User: The target is a response regulator from Methylobacterium, and the binder is a nanobody. Both chains are numbered sequentially.
Target sequence: MTGRVDEPVGHPFGFVLSEDEDQRERICRSLSSEGFDVLAFLDVGSAQAWLDEETPEVAIVDGAAGSGFEIVAEIIEARGVRMMSIA
Starting nanobody: QVQLVESGGGLVQAGGSLRLSCAASGRTSGILAAGWFRQAPGKEREFVAVVRWSSGSTDYAHSVKGRFTISRDNAKNTVYLQMNSLKPEDTAVYYCAVVAVGDPPYAKLYWGQGTQVTVSS
Structures and effects alike come from computation, with the effects judged from scores of the modelled interface; no experiment has tested them. Does the p.Val50Leu variant represent an improvement in binding to the target?

Expert: Yes, a predicted improvement, so Leu50 joins the running best. Position 50 is in CDR2. The starting Val50 packs against the target's Glu70, while Leu50 reaches both Glu70 and Ile71. The likely gain is a larger nonpolar side chain covering more of a partly greasy patch. Nearby, the binder's Ala33 now touches Glu74 and the backbone of Leu109 hydrogen-bonds to Gln48, though Asp59 gives up its hydrogen bond to the backbone of Gly66.

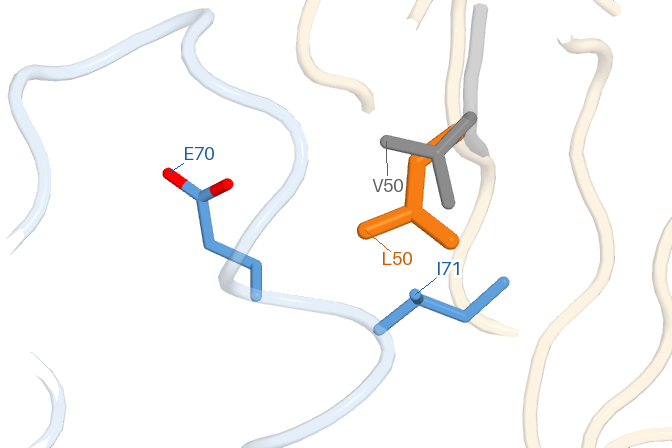
Close-up of p.Val50Leu, with the old side chain in gray, the new one in orange, and the target's Glu70 and Ile71 in blue. In every panel, a dashed line is a polar contact in that particular model; only those that persist from model to model count as bonds in the text.

User: What would you expect if p.Asp59Ile were applied to the binder and then tested against the target?

Expert: Expect stronger binding, probably; the mutation is carried forward. Asp59, also in CDR2, sits close to the target's Glu70, and both are negatively charged. Ile59 has no charge and packs against Glu70 instead. Relief from that repulsion is a reasonable explanation for the predicted gain.

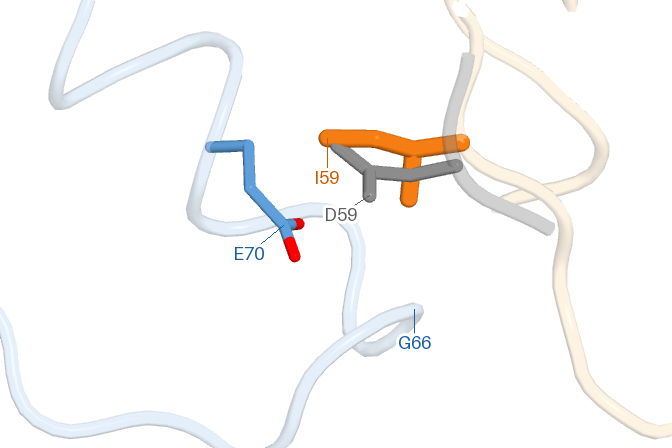
Close-up of p.Asp59Ile, with the target's Gly66 and Glu70.

User: What's the binding verdict on p.Leu50Arg?

Expert: Unfavorable: much weaker binding is predicted, and Leu50 stays. Leu50 rests on the target's Glu70 and Ile71. With Arg50, the model gives no placement reliable enough to read contacts from. A positive charge might seem welcome beside Glu70, but it is probably a poor replacement for a nonpolar side chain next to Ile71.

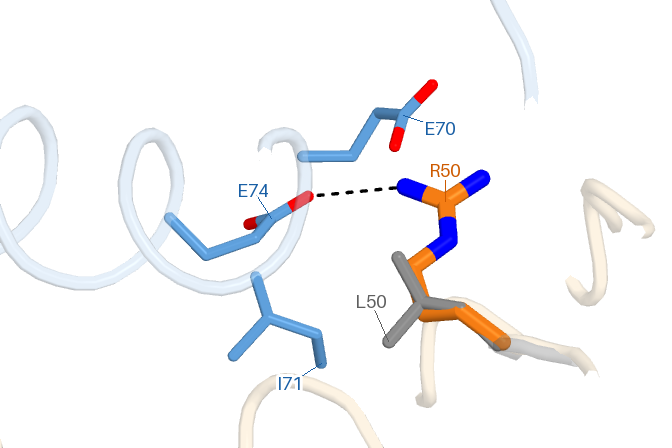
Close-up of p.Leu50Arg, with the target's Glu70, Ile71 and Glu74.

User: Does the p.Leu50Lys variant bind the target less well than the running best?

Expert: Yes, far less well by the predictions, so Leu50 is kept again. Lys50 is positively charged like Arg50, and here too the modelled arrangement is too uncertain to say what the side chain touches. What is at stake is Leu50's nonpolar contact with the target's Ile71, alongside its packing on Glu70. The inference is the same as for arginine: a charge at position 50 does not make up for the greasy surface it replaces.

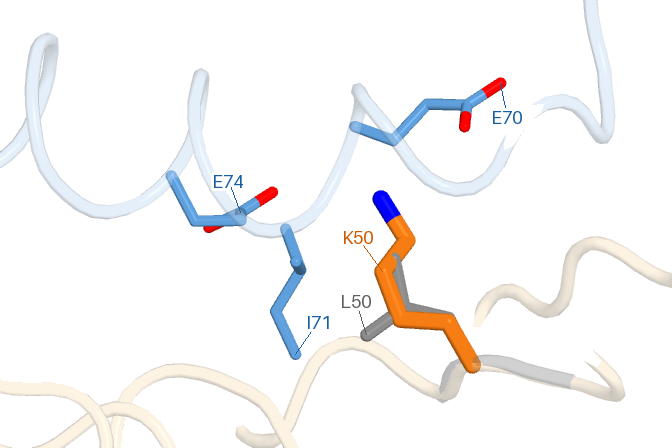
Close-up of p.Leu50Lys, with the variant laid onto the earlier design's pose, and the target's Glu70, Ile71 and Glu74.

User: Does p.Ile59His weaken the interaction between the binder and the target?

Expert: Yes, it weakens the modelled interaction by a large margin, and Ile59 remains. Ile59 packs on the target's Glu70, whereas His59 makes only marginal contact with it. Histidine is more polar than isoleucine, and the lost packing probably contributes, though one weakened contact hardly accounts for so large a predicted drop.

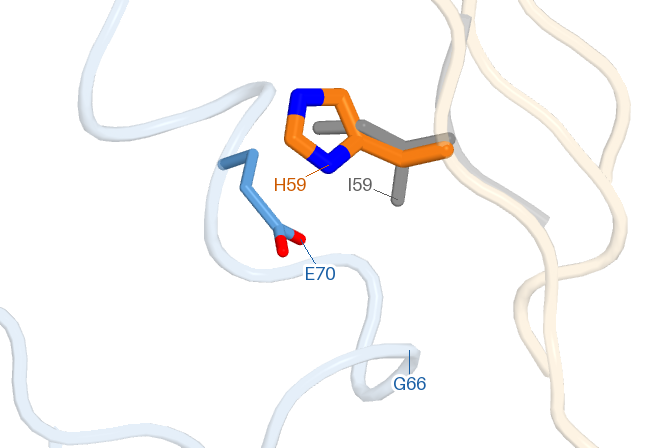
Close-up of p.Ile59His, with the target's Gly66 and Glu70.

User: I was wondering whether you might tell me if the p.Arg52Lys change makes this binder a weaker binder of the target.

Expert: Not weaker, just equivalent, as far as the predictions can tell; the running best keeps Arg52. This CDR2 residue forms a salt bridge with the target's Glu74. Lys52 forms one too, and also packs against Glu74. Both side chains are long and positively charged, which likely explains why one can stand in for the other.

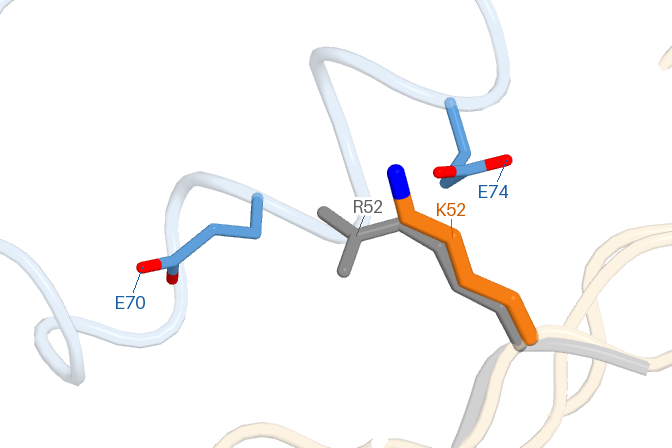
Close-up of p.Arg52Lys, with the target's Glu70 and Glu74.

User: Does the p.Leu109Met variant represent an improvement in binding to the target?

Expert: No, a predicted regression, so Leu109 is retained. In CDR3, Leu109 packs on the target's Gln48 and Ile71, and its backbone hydrogen-bonds to Gln48. Met109 keeps both packing contacts and adds Ile75, but the backbone hydrogen bond disappears. Since both side chains are nonpolar, losing that bond may be what costs the variant, despite its extra contact.

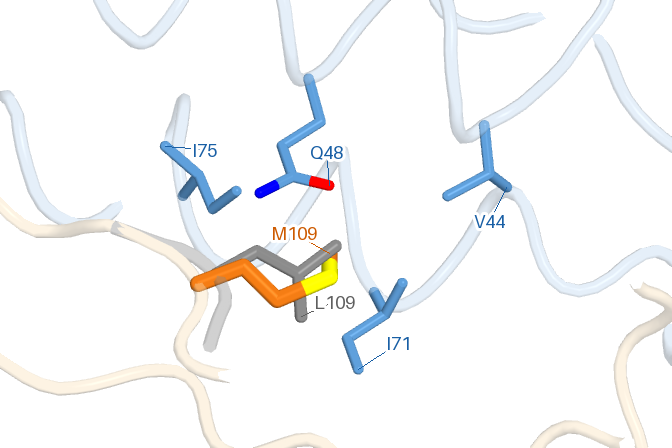
Close-up of p.Leu109Met, with the target's Val44, Gln48, Ile71 and Ile75.

User: What would you expect if p.Ile59Val were applied to the binder and then tested against the target?

Expert: Expect roughly unchanged binding, on the computed evidence. Ile59 is not replaced. Val59 is slightly smaller but still nonpolar and uncharged, and it packs on the target's Glu70 just as Ile59 does. That shared character probably matters more here than the small difference in size.

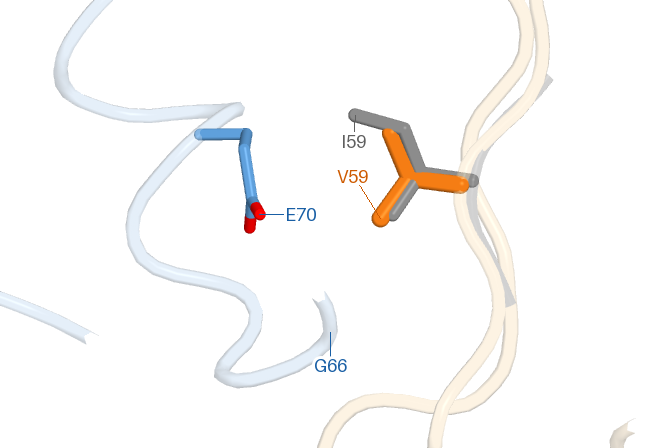
Close-up of p.Ile59Val, with the target's Gly66 and Glu70.

User: What's the binding verdict on p.Arg52Asp?

Expert: Unfavorable: the predictions point to much weaker binding, and Arg52 stays. Arg52 pairs its positive charge with the target's Glu74. Asp52 is negative, so that salt bridge is no longer possible, and repulsion from Glu74 is the likely result. The variant's modelled placement is too uncertain to supply contacts of its own, so this reading rests on charge alone.

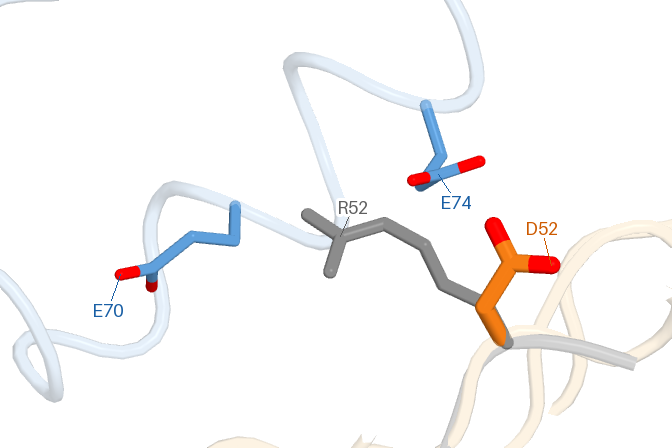
Close-up of p.Arg52Asp, with the variant laid onto the earlier design's pose, and the target's Glu70 and Glu74.

User: Does the p.Ala107Arg variant bind the target less well than the running best?

Expert: Yes, much less well in the predictions, and Ala107 is kept. This small CDR3 residue packs on the target's Ile75, while its backbone hydrogen-bonds to Arg79. No dependable contacts can be read for Arg107. A long, positively charged side chain is probably unwelcome where a small one fits, with the target's own Arg79 nearby.

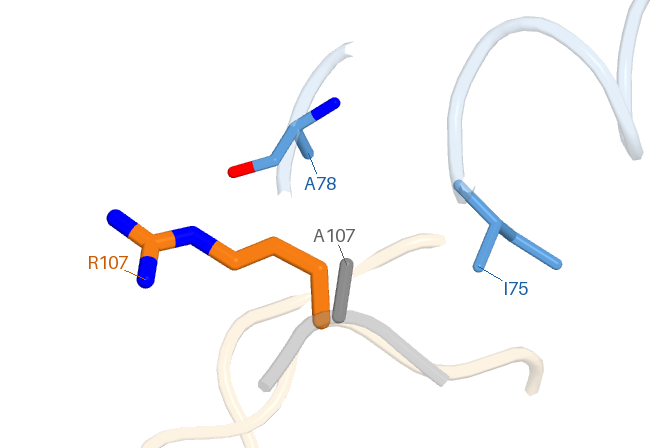
Close-up of p.Ala107Arg, with the target's Ile75 and Ala78.

User: Does p.Lys108Asp weaken the interaction between the binder and the target?

Expert: Yes, the predicted weakening is large, and Lys108 stays. In CDR3, Lys108 makes only slight contact with the target's Asp52 and Arg79. Asp108 gains a salt bridge with Arg79 but also brings a second negative charge close to Asp52. That repulsion may outweigh the new attraction, although these contacts alone do not explain the scale of the loss.

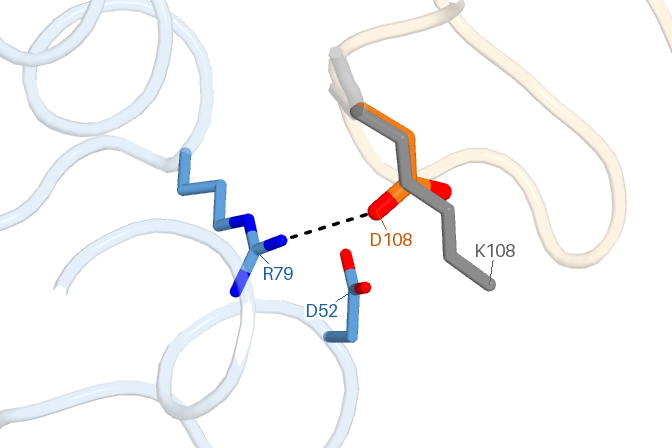
Close-up of p.Lys108Asp, with the target's Asp52 and Arg79.

User: I was wondering whether you might tell me if the p.Tyr106Phe change makes this binder a weaker binder of the target.

Expert: Not weaker, just equivalent by prediction, and Tyr106 remains in the running best. Tyr106, another CDR3 residue, packs on the target's Arg79, and Phe106 does the same. The two differ only by tyrosine's hydroxyl group, so the aromatic ring seems to be enough for this contact.

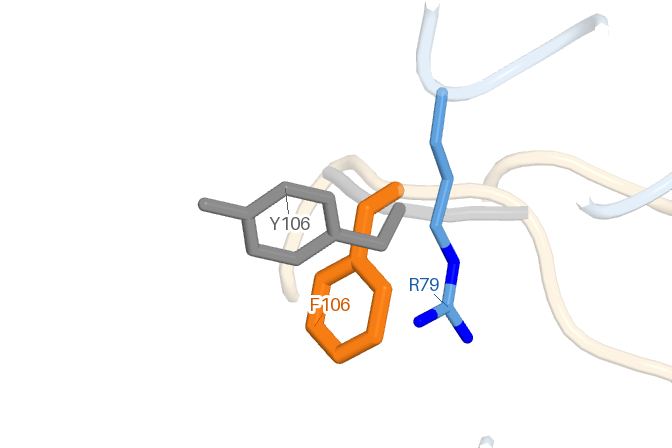
Close-up of p.Tyr106Phe, with the target's Arg79.

User: Does the p.Leu32Tyr variant represent an improvement in binding to the target?

Expert: Yes, an improvement in the predictions, and Tyr32 is carried forward. Leu32, in CDR1, only grazes the target's Glu74 and Ala78. Tyr32 packs properly on Ala78, probably because its larger aromatic side chain offers more surface. There is also a small exchange in CDR3: Leu109 picks up packing on Ile75 as Ala107 loses it.

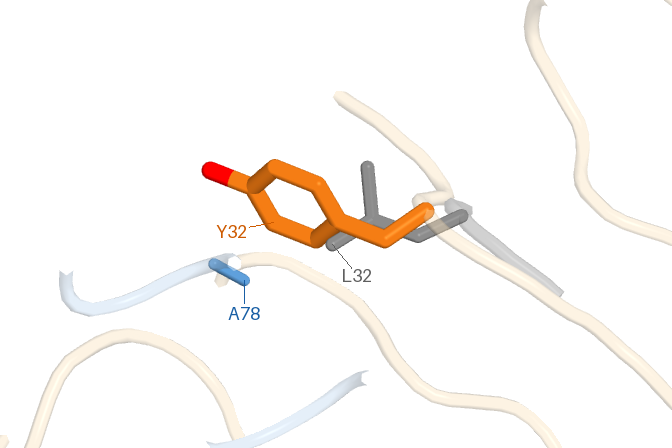
Close-up of p.Leu32Tyr, with the target's Ala78.

User: What would you expect if p.Leu50Gln were applied to the binder and then tested against the target?

Expert: Expect weaker binding, likely, so Leu50 holds its place. Gln50 still packs on the target's Glu70 and Ile71, and its side chain even gains a hydrogen bond to the backbone of Ile71. Nearby, Arg52 gains a salt bridge with Glu77 but loses its packing on Glu74. The contacts do not clearly explain the predicted loss; the cost of placing a polar side chain against a nonpolar neighbor is one possibility.

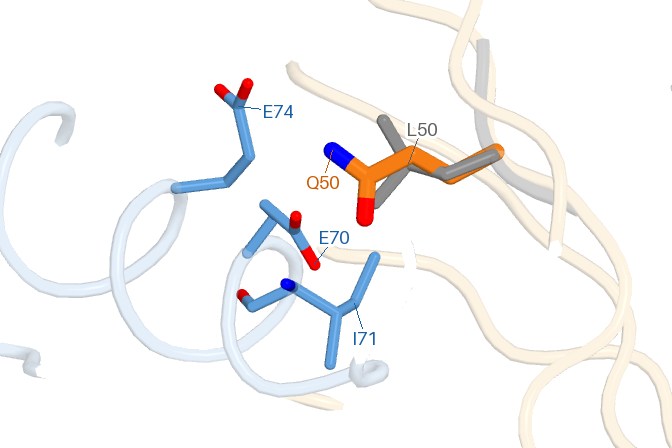
Close-up of p.Leu50Gln, with the target's Glu70, Ile71 and Glu74.

User: What's the binding verdict on p.Ala33Pro?

Expert: Unfavorable: binding is predicted to be much weaker, and Ala33 is retained. In CDR1, Ala33 packs on the target's Glu74, and Pro33 keeps that contact. What goes missing is next door, where Tyr32 no longer packs on Ala78. Proline restricts the backbone, so it may disturb the loop that positions Tyr32.

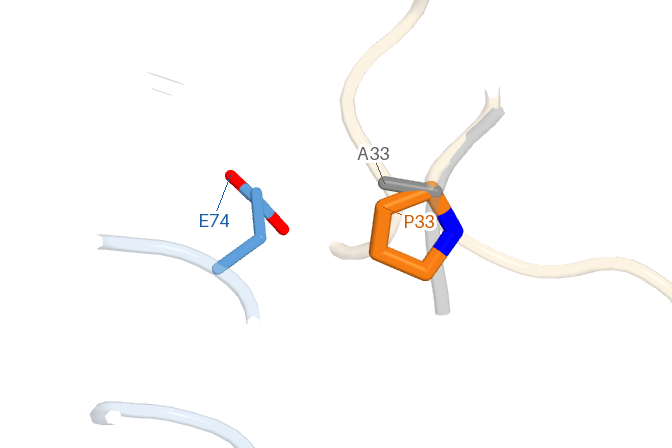
Close-up of p.Ala33Pro, with the target's Glu74.

User: Does the p.Lys108Leu variant bind the target less well than the running best?

Expert: No, just as well, according to the predictions, and Lys108 is left in place. Leu108 packs on the target's Asp52, where Lys108 makes only slight contact with Asp52 and Arg79. The added packing brings no predicted benefit. Unlike aspartate, leucine places no negative charge near Asp52, which may be why it is tolerated.

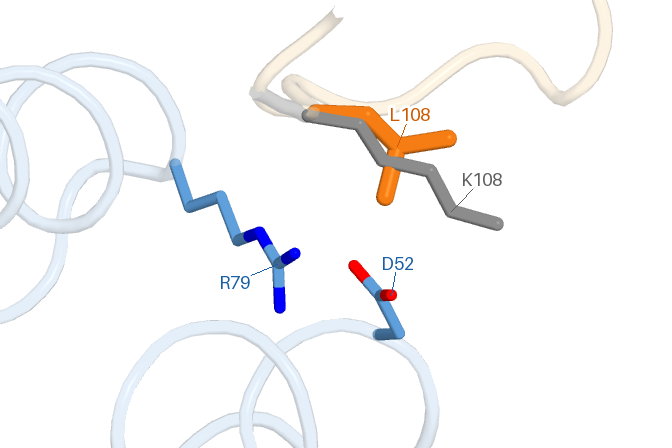
Close-up of p.Lys108Leu, with the target's Asp52 and Arg79.

User: Which design is the overall best, and what does this target want from a binder?

Expert: The overall best is the start carrying p.Leu32Tyr/p.Val50Leu/p.Asp59Ile, and it is predicted to bind far better than the start.
Final nanobody: QVQLVESGGGLVQAGGSLRLSCAASGRTSGIYAAGWFRQAPGKEREFVALVRWSSGSTIYAHSVKGRFTISRDNAKNTVYLQMNSLKPEDTAVYYCAVVAVGDPPYAKLYWGQGTQVTVSS

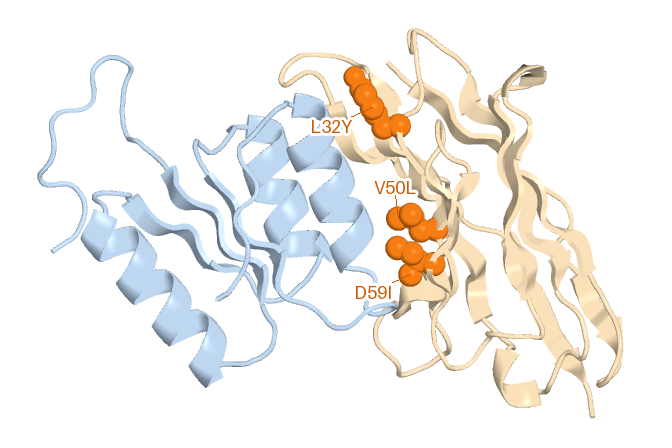
The whole final complex, with the target in pale blue, the binder in pale orange, and the side chains that differ from the start shown as orange spheres.

The predictions favor a nonpolar CDR2 surface beside the target's Glu70 and Ile71. At position 50, leucine is preferred to valine and glutamine, and far preferred to arginine or lysine. At position 59, isoleucine or valine suits the neighborhood of Glu70; aspartate is less favorable there, and histidine is a poor replacement for isoleucine. Between them, position 52 calls for a positive charge facing Glu74: arginine and lysine look interchangeable, while aspartate is best avoided.

In CDR1, tyrosine at 32 is favored over leucine for covering Ala78, and alanine at 33 should not give way to proline. In CDR3, leucine at 109 is preferred to methionine beside Gln48, Ile71 and Ile75, and position 107 favors small alanine over bulky, charged arginine. An aromatic ring at 106 suits Arg79, with or without the hydroxyl. Position 108 accepts lysine or leucine, but aspartate close to Asp52 is a predicted liability, even with Arg79 in reach.

Other modelled contacts come from residues that were never varied, so their preferences remain open: Phe37 on Ile71, Phe47 on the loop from Gly66 to Gly68, Val99 on Ile71, Glu74 and Ile75, Pro105 on Asp52 and Arg79, and Trp111, which hydrogen-bonds to Gln48. Overall, the predictions favor nonpolar side chains around Ile71, a positive charge opposite Glu74, and no added negative charge near the target's acidic residues.